# Substitutions in a minibinder against a Gordonia CinA domain

The surface covered by this binder lies on a CinA C-terminal domain-containing protein from Gordonia. It combines a strand with backbone available for pairing, a neighbouring patch of leucine and phenylalanine side chains, and a rim of charged residues. All structures and outcomes described here were computed, and none was measured in an experiment.

Target sequence: MSDVTDFSETCARLADAIVEQGVHVAVAESLTGGNLASELSKAPQAGDWFRGGVIAYHEDVKFGLLEVPEGPVVSETAARAMVATTARLFDAEIVVAVTGEAGPEPDEAAPGTVWFGLDHRGRVSATRKEFDGEPEDVLAQTIAYSLELIESCLR

Starting binder, 81 residues: GKLRERLERALKIFERMAKAVKKYPKLAKALEEEAEMVKEMLEELDKSGGDDDVETEEIRKLKRKLKRKLREEFGIIVVQI

Modelled complex:
């Protein structure tokens, strides 16, 4: 399905478009644990356009910093809060937020359920995906779709 | 140069985050300490003759300390430097 080389080529393509358009990117992650930020930070010229991100591992970060309402965190509401707050904190034109259930155990949602937030120049949207596979497969698909969302803002 | 610009932006981001979470005093204090470490990096850059692109060994040590501290105390907040 995907591998590390596939993300490298995608990220290089994104970097070219981002640099040409002079925009900035930030991310907010839950289930991916920093792996999305890691892929973006390795892209060409990332120091110029990737502002960083927030890994919302602790409650203080999720509910305090990212202003997620207390309650369900695998939800449209959480994804919208995460992405809108991150856009404001980092002054970024393109922000993706991800929150979901990689598994193998269900919690708030079935394994493979991931909510994505996208903030493009203040326009916020949210999308739910149901991914198949082991937790590692869910995480890889989450990163892949996040990159697709970023790319959708550059066309 | 670019290193100074990145450090100044990181400082602004950490200061903004610390202000946003004042009602969470442990997190706010941690973010203020990160901002202070970035200020130390800017001071170190000034000591190296004002060349905005010189990443001295002392700056590299501070960057490693900053990254480790964020991972160990609060999970991970990544600001690109």
């Amino acid at each position: 399905m995907s591998d590390v080389t596939d993300f490298s080529e995608t990220c290089a393509r994104l970097a070219d478009a981002i640099v040409e358009q002079g925009v900035h990117v930030a991310v907010a992650e839950s289930l991916t644990g920093g792996n999305l930020a890691s892929e973006l930070s390795k892209a060409p010229q990332a120091g110029d356009w990737f502002r960083g991100g927030v890994i919302a591992y602790h409650e203080d970060v999720k509910f305090g910093l990212l202003e997620v309402p207390e309650g369900p965190v695998v939800s449209e509401t959480a994804a919208r809060a995460m992405v809108a707050t991150t856009a404001r904190l980092f002054d970024a034109e393109i922000v993706v937020a991800v929150t979901g259930e990689a598994g193998p155990e269900p919690d708030e949602a079935a394994p493979g359920t991931v909510w994505f937030g996208l903030d493009h120049r203040g326009r916020v949207s949210a999308t739910r995906k149901e991914f198949d596979g082991e937790p590692e497969d869910v995480l890889a698909q989450t990163i892949a779709y996040s990159l697709e969302l970023i790319e959708s803002c550059l066309r | 140069g670019k290193l100074r610009e990145r450090l100044e932006r990181a400082l602004k981001i950490f200061e903004r985050m610390a202000k946003a979470v004042k009602k969470y005093p442990k997190l706010a204090k941690a973010l203020e300490e990160e901002a202070e470490m970035v200020k130390e990096m800017l001071e170190e850059l000034d000591k190296s003759g004002g060349d905005d692109d010189v990443e001295t060994e002392e700056i590299r040590k501070l960057k490693r300390k900053l990254k480790r501290k964020l991972r160990e105390e609060f999970g991970i907040i990544v600001v690109q430097i």

In the starting model, the binder's first helix ran across the target. Binder K2 and R6 formed salt bridges with target D48, and binder R16 formed one with target D91. Between the charged contacts and the end of that helix, binder I13, M17 and V21 covered the patch around target L65, L89 and F90. Near the binder's C-terminus, V78 and Q80 made backbone hydrogen bonds with target G53 and R51, respectively.

Every substitution below was in the binder. Each mutant was made from the baseline, meaning the best design up to that point, and was compared with it.

## Mutant 1: Y24T

Y24T was predicted to bind about as tightly as the baseline. The tyrosine, in the loop after the first helix, had rested on target D60 and G64, whereas the shorter threonine only grazed D60. Binder L27 also lost its packing against D60, but binder K22 gained a backbone hydrogen bond to target G64, which may have compensated. The substitution was not kept.

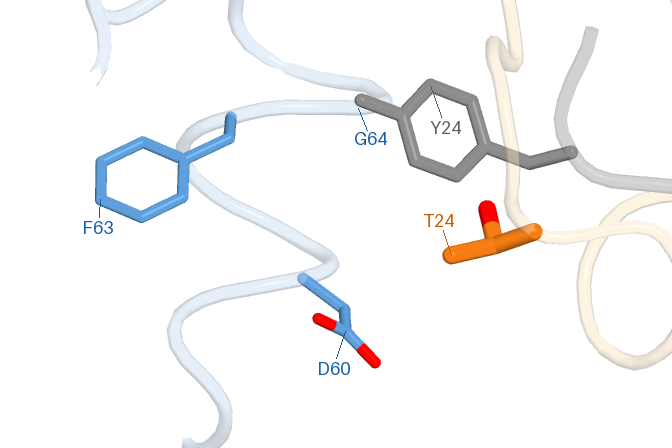
Binder Y24T beside target D60, F63 and G64, with the old side chain in gray, the new one in orange and target residues in blue. Throughout, dashed lines are the polar contacts of just the one model drawn; only those that persist from model to model count as bonds in the text.

## Mutant 2: R6H

With R6H, predicted binding was essentially unchanged. Histidine preserved the arginine's packing on target G47 and its hydrogen bond to that residue's backbone, but gave up the salt bridge to target D48. That ion pair apparently contributed little, as is common where water competes for charged groups. The baseline stayed as it was.

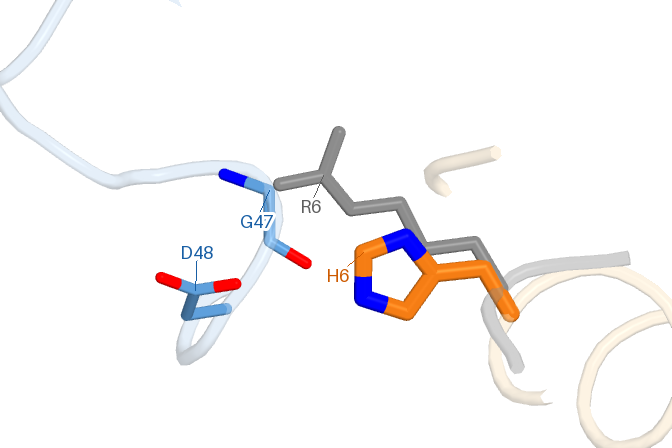
Binder R6H near target G47 and D48.

## Mutant 3: R6H+I13L

The R6H+I13L mutant was predicted to bind more weakly. In the first helix, leucine 13 touched target L89 as well as the F90 that isoleucine had contacted. However, histidine 6 now barely reached target G47, and binder L27 came away from target V61. Since R6H alone had been neutral, I13L was the likelier cause, at least in this pairing. Its different branching may have altered how the helix sat. The pair was dropped.

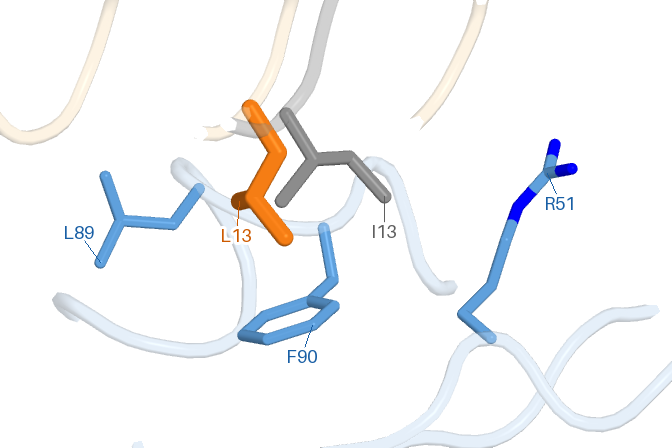
Binder I13L with target R51, L89 and F90.

## Mutant 4: R6E+I13R

R6E+I13R was predicted to bind far more weakly and was discarded. The complex could not be modelled with confidence, so there were no reliable new contacts to inspect. Glutamate would have put a negative charge where R6 had paired with target D48, and arginine a positive one where I13 had met the ring of target F90. Either could have been damaging, and their effects were not separated.

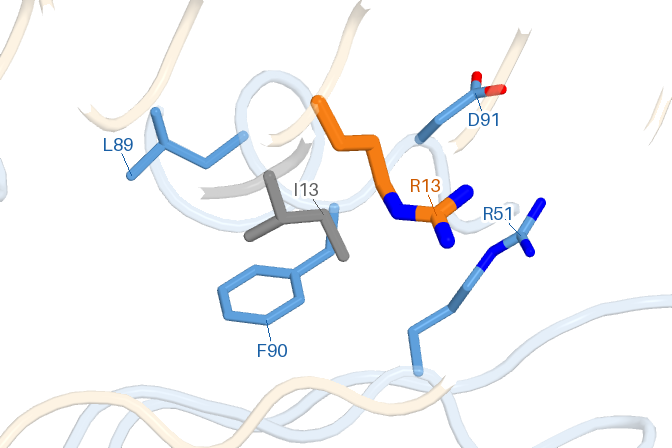
Binder I13R and target R51, L89, F90 and D91.

## Mutant 5: M17F

Predicted binding was much weaker with M17F, which also left the binder's placement uncertain. Methionine had reached from the first helix to target L65, L89 and F90. Phenylalanine is hydrophobic too, but its rigid ring probably could not fit a space that a slender, flexible chain had filled. Methionine was retained.

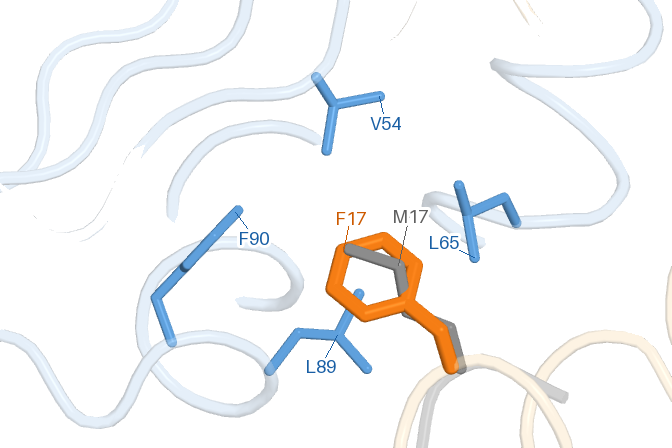
Binder M17F among target V54, L65, L89 and F90.

## Mutant 6: Q80V

Q80V was predicted to bind more tightly and became the baseline. Glutamine, just beyond the binder's strand, had packed against target F50 and R51 and made a backbone hydrogen bond with R51. Valine only brushed R51, and binder R6 lost its contacts with target G47 and D48.

The gains came along the strand. Binder I77 and V79 formed backbone hydrogen bonds with target I55 and G53, respectively, and binder I76 packed on target V54. Valine favors an extended backbone, so it may have helped the binder's tail pair with the target's strand.

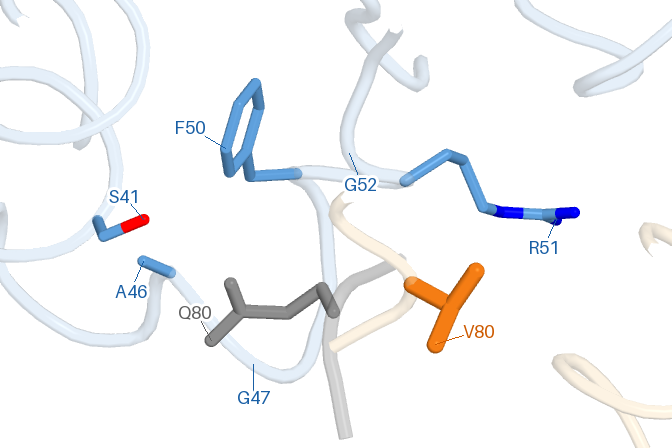
Binder Q80V near target A46, G47, F50, R51 and G52.

## Mutant 7: F74I+V80N

For F74I+V80N, the prediction was weaker binding. Loop residue F74 had lightly touched target H58 and V61, and isoleucine made no lasting contact. Asparagine 80 engaged more than valine had, packing on target F50 and R51 and hydrogen bonding to the backbone of A46, F50 and R51.

The binder shifted, gaining a salt bridge from its R6 to target D48 and contacts with target R88 and D60. Meanwhile, binder I76 and I77 lost their hold on target V54 and I55. Losing that strand pairing plausibly outweighed the gains, though neither substitution could be singled out. Both were set aside.

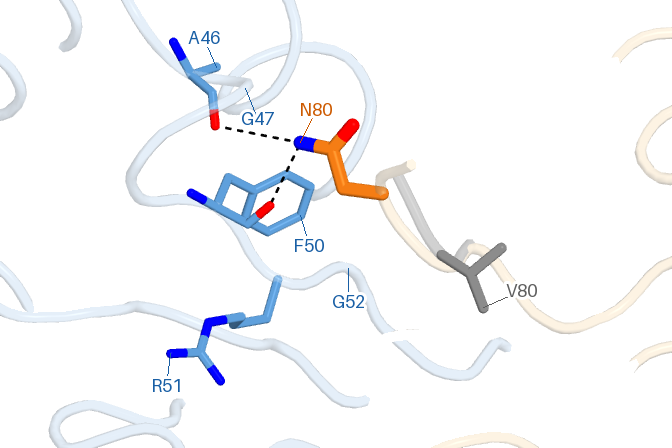
Binder V80N alongside target A46, F50 and R51.

## Mutant 8: A20T+L27M

A20T+L27M gave tighter predicted binding, and both substitutions were carried forward. Near the end of the first helix, alanine had scarcely reached target E67. Threonine packed on target L65 and E67 and hydrogen bonded to target R88, its methyl and hydroxyl groups suiting a boundary between nonpolar and charged surface.

In the second helix, methionine 27 made light contact with target D60, where leucine had no stable contact in the baseline. Binder V21 gained packing on target G64, while binder I76 left target V54. Threonine offered the more visible explanation, but neither substitution was tested alone.

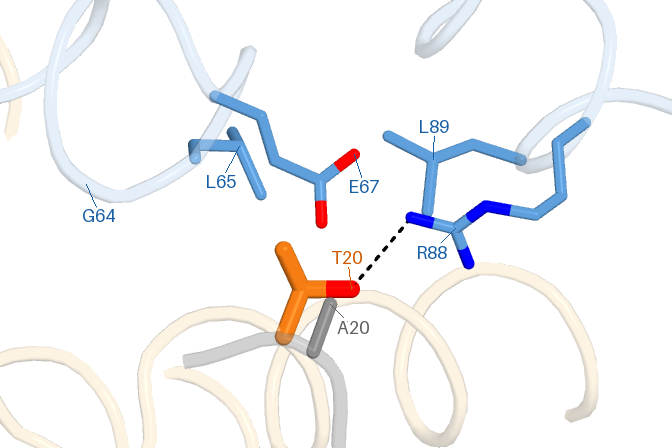
Binder A20T with target L65, E67 and R88.

## Mutant 9: R6F+R9L

The R6F+R9L mutant was predicted to bind far more weakly and was not adopted. Binder R6, which in this baseline again hydrogen bonded to the backbone of target G47, gave way to a ring that only packed there. Leucine 9 kept the contact with target R51 while removing a close approach of like charges, and binder I81 gained packing on target S41 and F50.

These contacts did not explain so large a loss. Replacing two charged helix residues with hydrophobic ones may have been costly at a partly exposed edge.

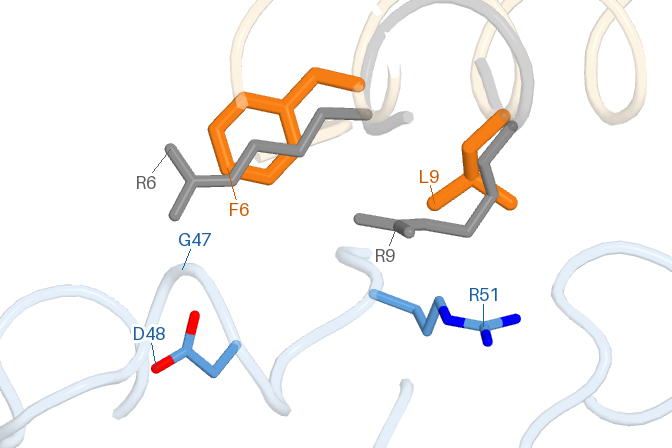
Binder R6F and R9L facing target G47, D48 and R51.

## Mutant 10: R16K+G75N

Much weaker binding was predicted for R16K+G75N. Lysine still packed on target L89, but its hydrogen bond went to the backbone of target R88, whereas arginine's had gone to L89. In the loop before the binder's strand, asparagine 75 packed on and hydrogen bonded to target H58, which glycine had barely touched. Binder V80 also gained contact with target F90.

The contacts gave no clear reason for the decline. The loop may have needed glycine's flexibility, or the helix may have needed arginine's geometry. Both original residues stayed.

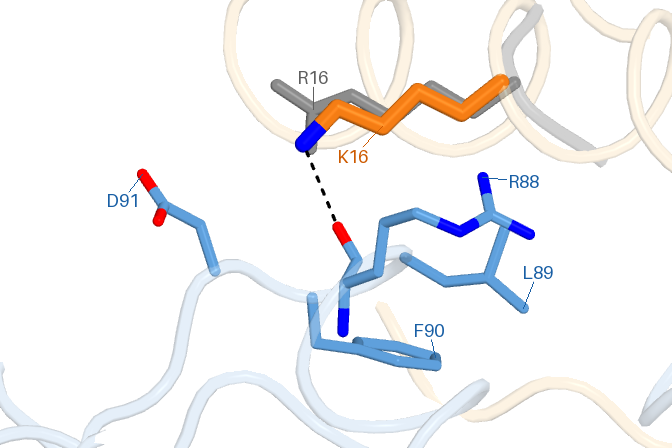
Binder R16K beside target R88, L89, F90 and D91.

## Mutant 11: V78Y

V78Y was predicted to bind more weakly. Valine, in the binder's strand, had packed on target I55 and made a backbone hydrogen bond with target G53. Tyrosine kept both interactions, added packing on target A37, F50 and G52, and hydrogen bonded to target E29. The wider reach brought no benefit, perhaps because a bulky ring fitted the paired strands less comfortably than a compact, beta-branched side chain. Valine was kept.

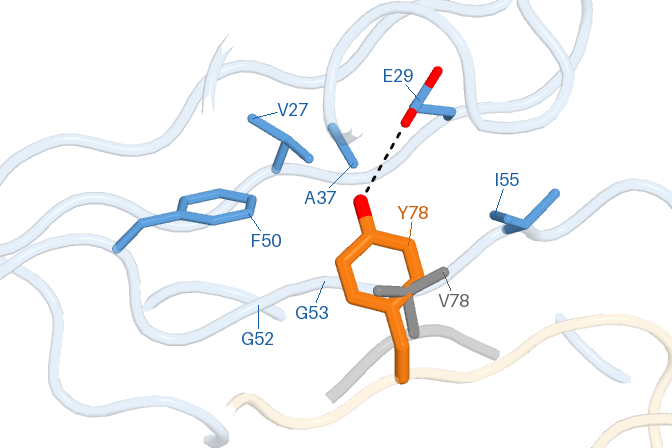
Binder V78Y with target E29, A37, F50, G52, G53 and I55.

## Mutant 12: K19E+V21A

K19E+V21A was predicted to bind more tightly and replaced the baseline. Neither lysine nor glutamate at position 19 made steady contact with the target. Alanine 21 only skimmed target G64, where valine had packed on G64 and L65.

Nearby, binder Y24 gained packing on target F63 and a hydrogen bond to target E70. The smaller residue at 21 may have let the following loop settle differently, while the charge reversal may have affected the helix itself. The credit belonged to the pair.

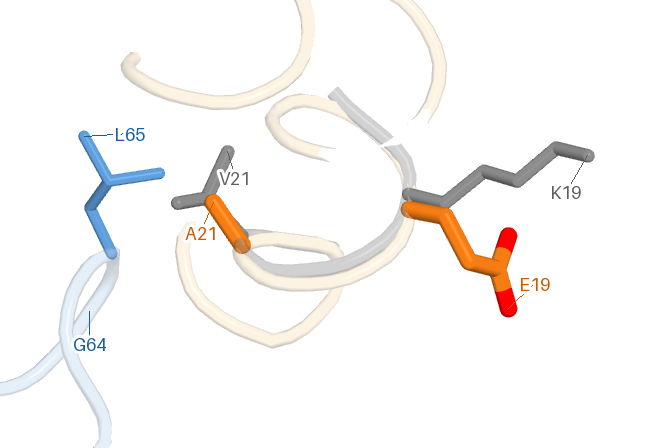
Binder K19E and V21A, shown with target G64 and L65.

## Mutant 13: V78Y+V80N

Combining V78Y+V80N led to weaker predicted binding. Tyrosine kept the backbone bond to target G53 but traded packing on target I55 for S41, F50 and G52. Valine 80 had by now settled against target F50 and R51. Asparagine packed only on R51, though it hydrogen bonded to the backbone of target A46, F50 and R51. The added polar contacts apparently did not make up for the two valines, and the baseline stood.

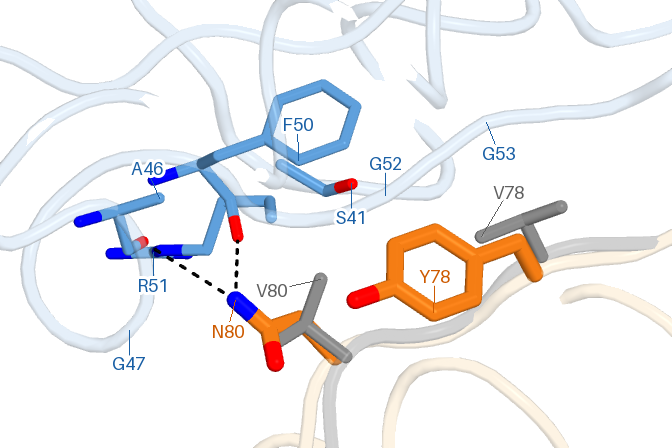
Binder V78Y and V80N near target S41, A46, F50, R51, G52 and G53.

## Mutant 14: V78Y

On the updated baseline, V78Y alone was again predicted to bind more weakly. The backbone bond to target G53 survived, but the side chain packed on target F50 in place of I55. Tyrosine had now fared worse both with and without the I55 contact, which pointed to its size or shape as the problem. It was not retained.

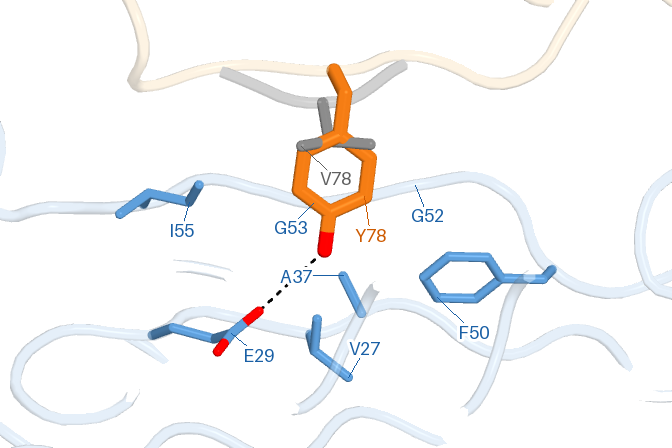
Binder V78Y among target F50, G52, G53 and I55.

## Mutant 15: F74I+V78Y

Predicted binding also weakened with F74I+V78Y. Isoleucine 74 lost the phenylalanine's faint contacts with target I55 and V61. Tyrosine 78 held the backbone bond to target G53 but left I55 for S41, F50 and G52. Binder I77 gained packing on target L65, and binder V80 a backbone bond with target R51. Because V78Y was unfavorable alone, the effect of F74I remained unclear. Neither was kept.

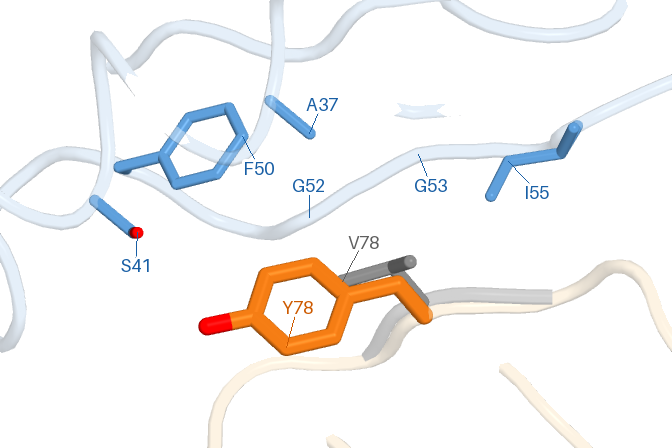
Binder V78Y with target S41, F50, G52, G53 and I55.

## Mutant 16: V80N

By itself, V80N was predicted to bind more weakly and was rejected. Valine's packing on target F50 and R51 disappeared, and asparagine found no consistent contact. Designs with asparagine here had thus lost ground whether or not it formed hydrogen bonds. Together with Q80V, this suggested a preference for a nonpolar, strand-favoring residue over an amide.

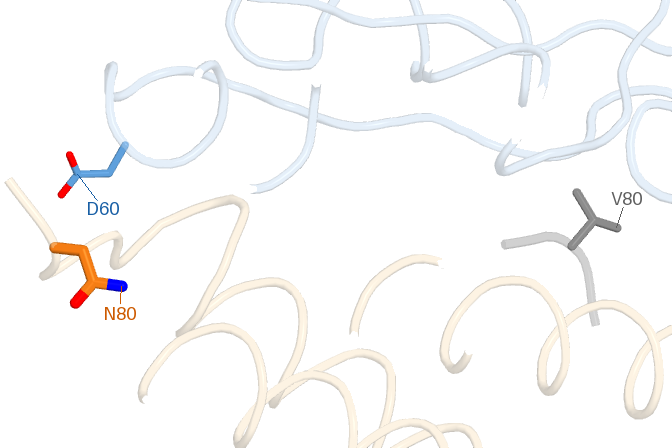
Binder V80N with target D60, the old binder overlaid on the new pose.

## Mutant 17: L31F+V78Y

The L31F+V78Y mutant was predicted to bind more weakly, leaving the baseline in place. In the second helix, phenylalanine 31 packed on target L65, which leucine had only grazed. Binder M27 also gained contact with L65, while binder T20 lost it. Tyrosine 78 gave up both the backbone bond to target G53 and the packing on I55, and merely brushed target G52, G53 and F90. V78Y could have accounted for the decline, so L31F could not be judged separately.

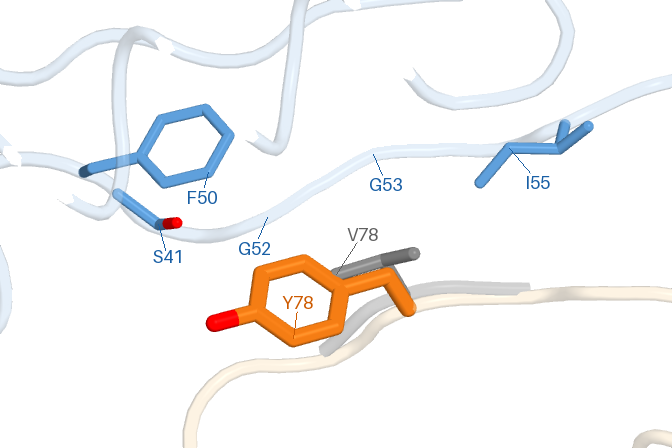
Binder V78Y near target S41, F50, G52, G53 and I55.

## The resulting design

The best design was mutant 12, carrying K19E+A20T+V21A+L27M+Q80V. It was predicted to bind far more tightly than the starting binder, and its interface was modelled with confidence.

Final sequence: GKLRERLERALKIFERMAETAKKYPKMAKALEEEAEMVKEMLEELDKSGGDDDVETEEIRKLKRKLKRKLREEFGIIVVVI

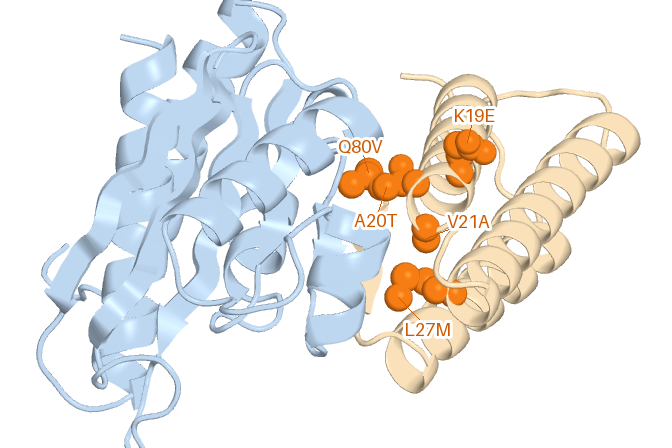
The whole final complex, with the target in pale blue, the binder in pale orange and side chains that differ from the start as orange spheres.

## What this target wants from a binder

The predictions favored a binder strand paired with the target's strand. In the final model, binder I76 and V78 made backbone hydrogen bonds with target I55 and G53, respectively, and both packed on I55. Binder V79 met target F90, and binder V80 lay against target F50 and R51. Compact, beta-branched hydrophobic residues suited this stretch, whereas tyrosine at 78 and asparagine at 80 were disfavored even when they added contacts.

Over target L65, L89 and F90, the models favored isoleucine at binder position 13 and flexible methionine at 17. Phenylalanine at 17 was the clearest single substitution to avoid. Designs with leucine or arginine at 13 also fared worse, though each carried a second change.

At the rim, the favored design used binder R16 to hydrogen bond with the backbone of target L89, and binder T20 to span target L65, E67 and R88. Binder A21 was small, and binder M27 covered target D60, V61 and G64. The evidence for these residues came from paired substitutions. Binder Y24 reached target F63 and E70, although it had been replaceable in the starting design.

The salt bridge from binder R6 to target D48 appeared dispensable, but the predictions argued strongly against R6E+I13R, R6F+R9L and R16K+G75N. Overall, they favored strand pairing and side chains that fitted the hydrophobic patch, and extra contacts alone were a poor guide to tighter predicted binding.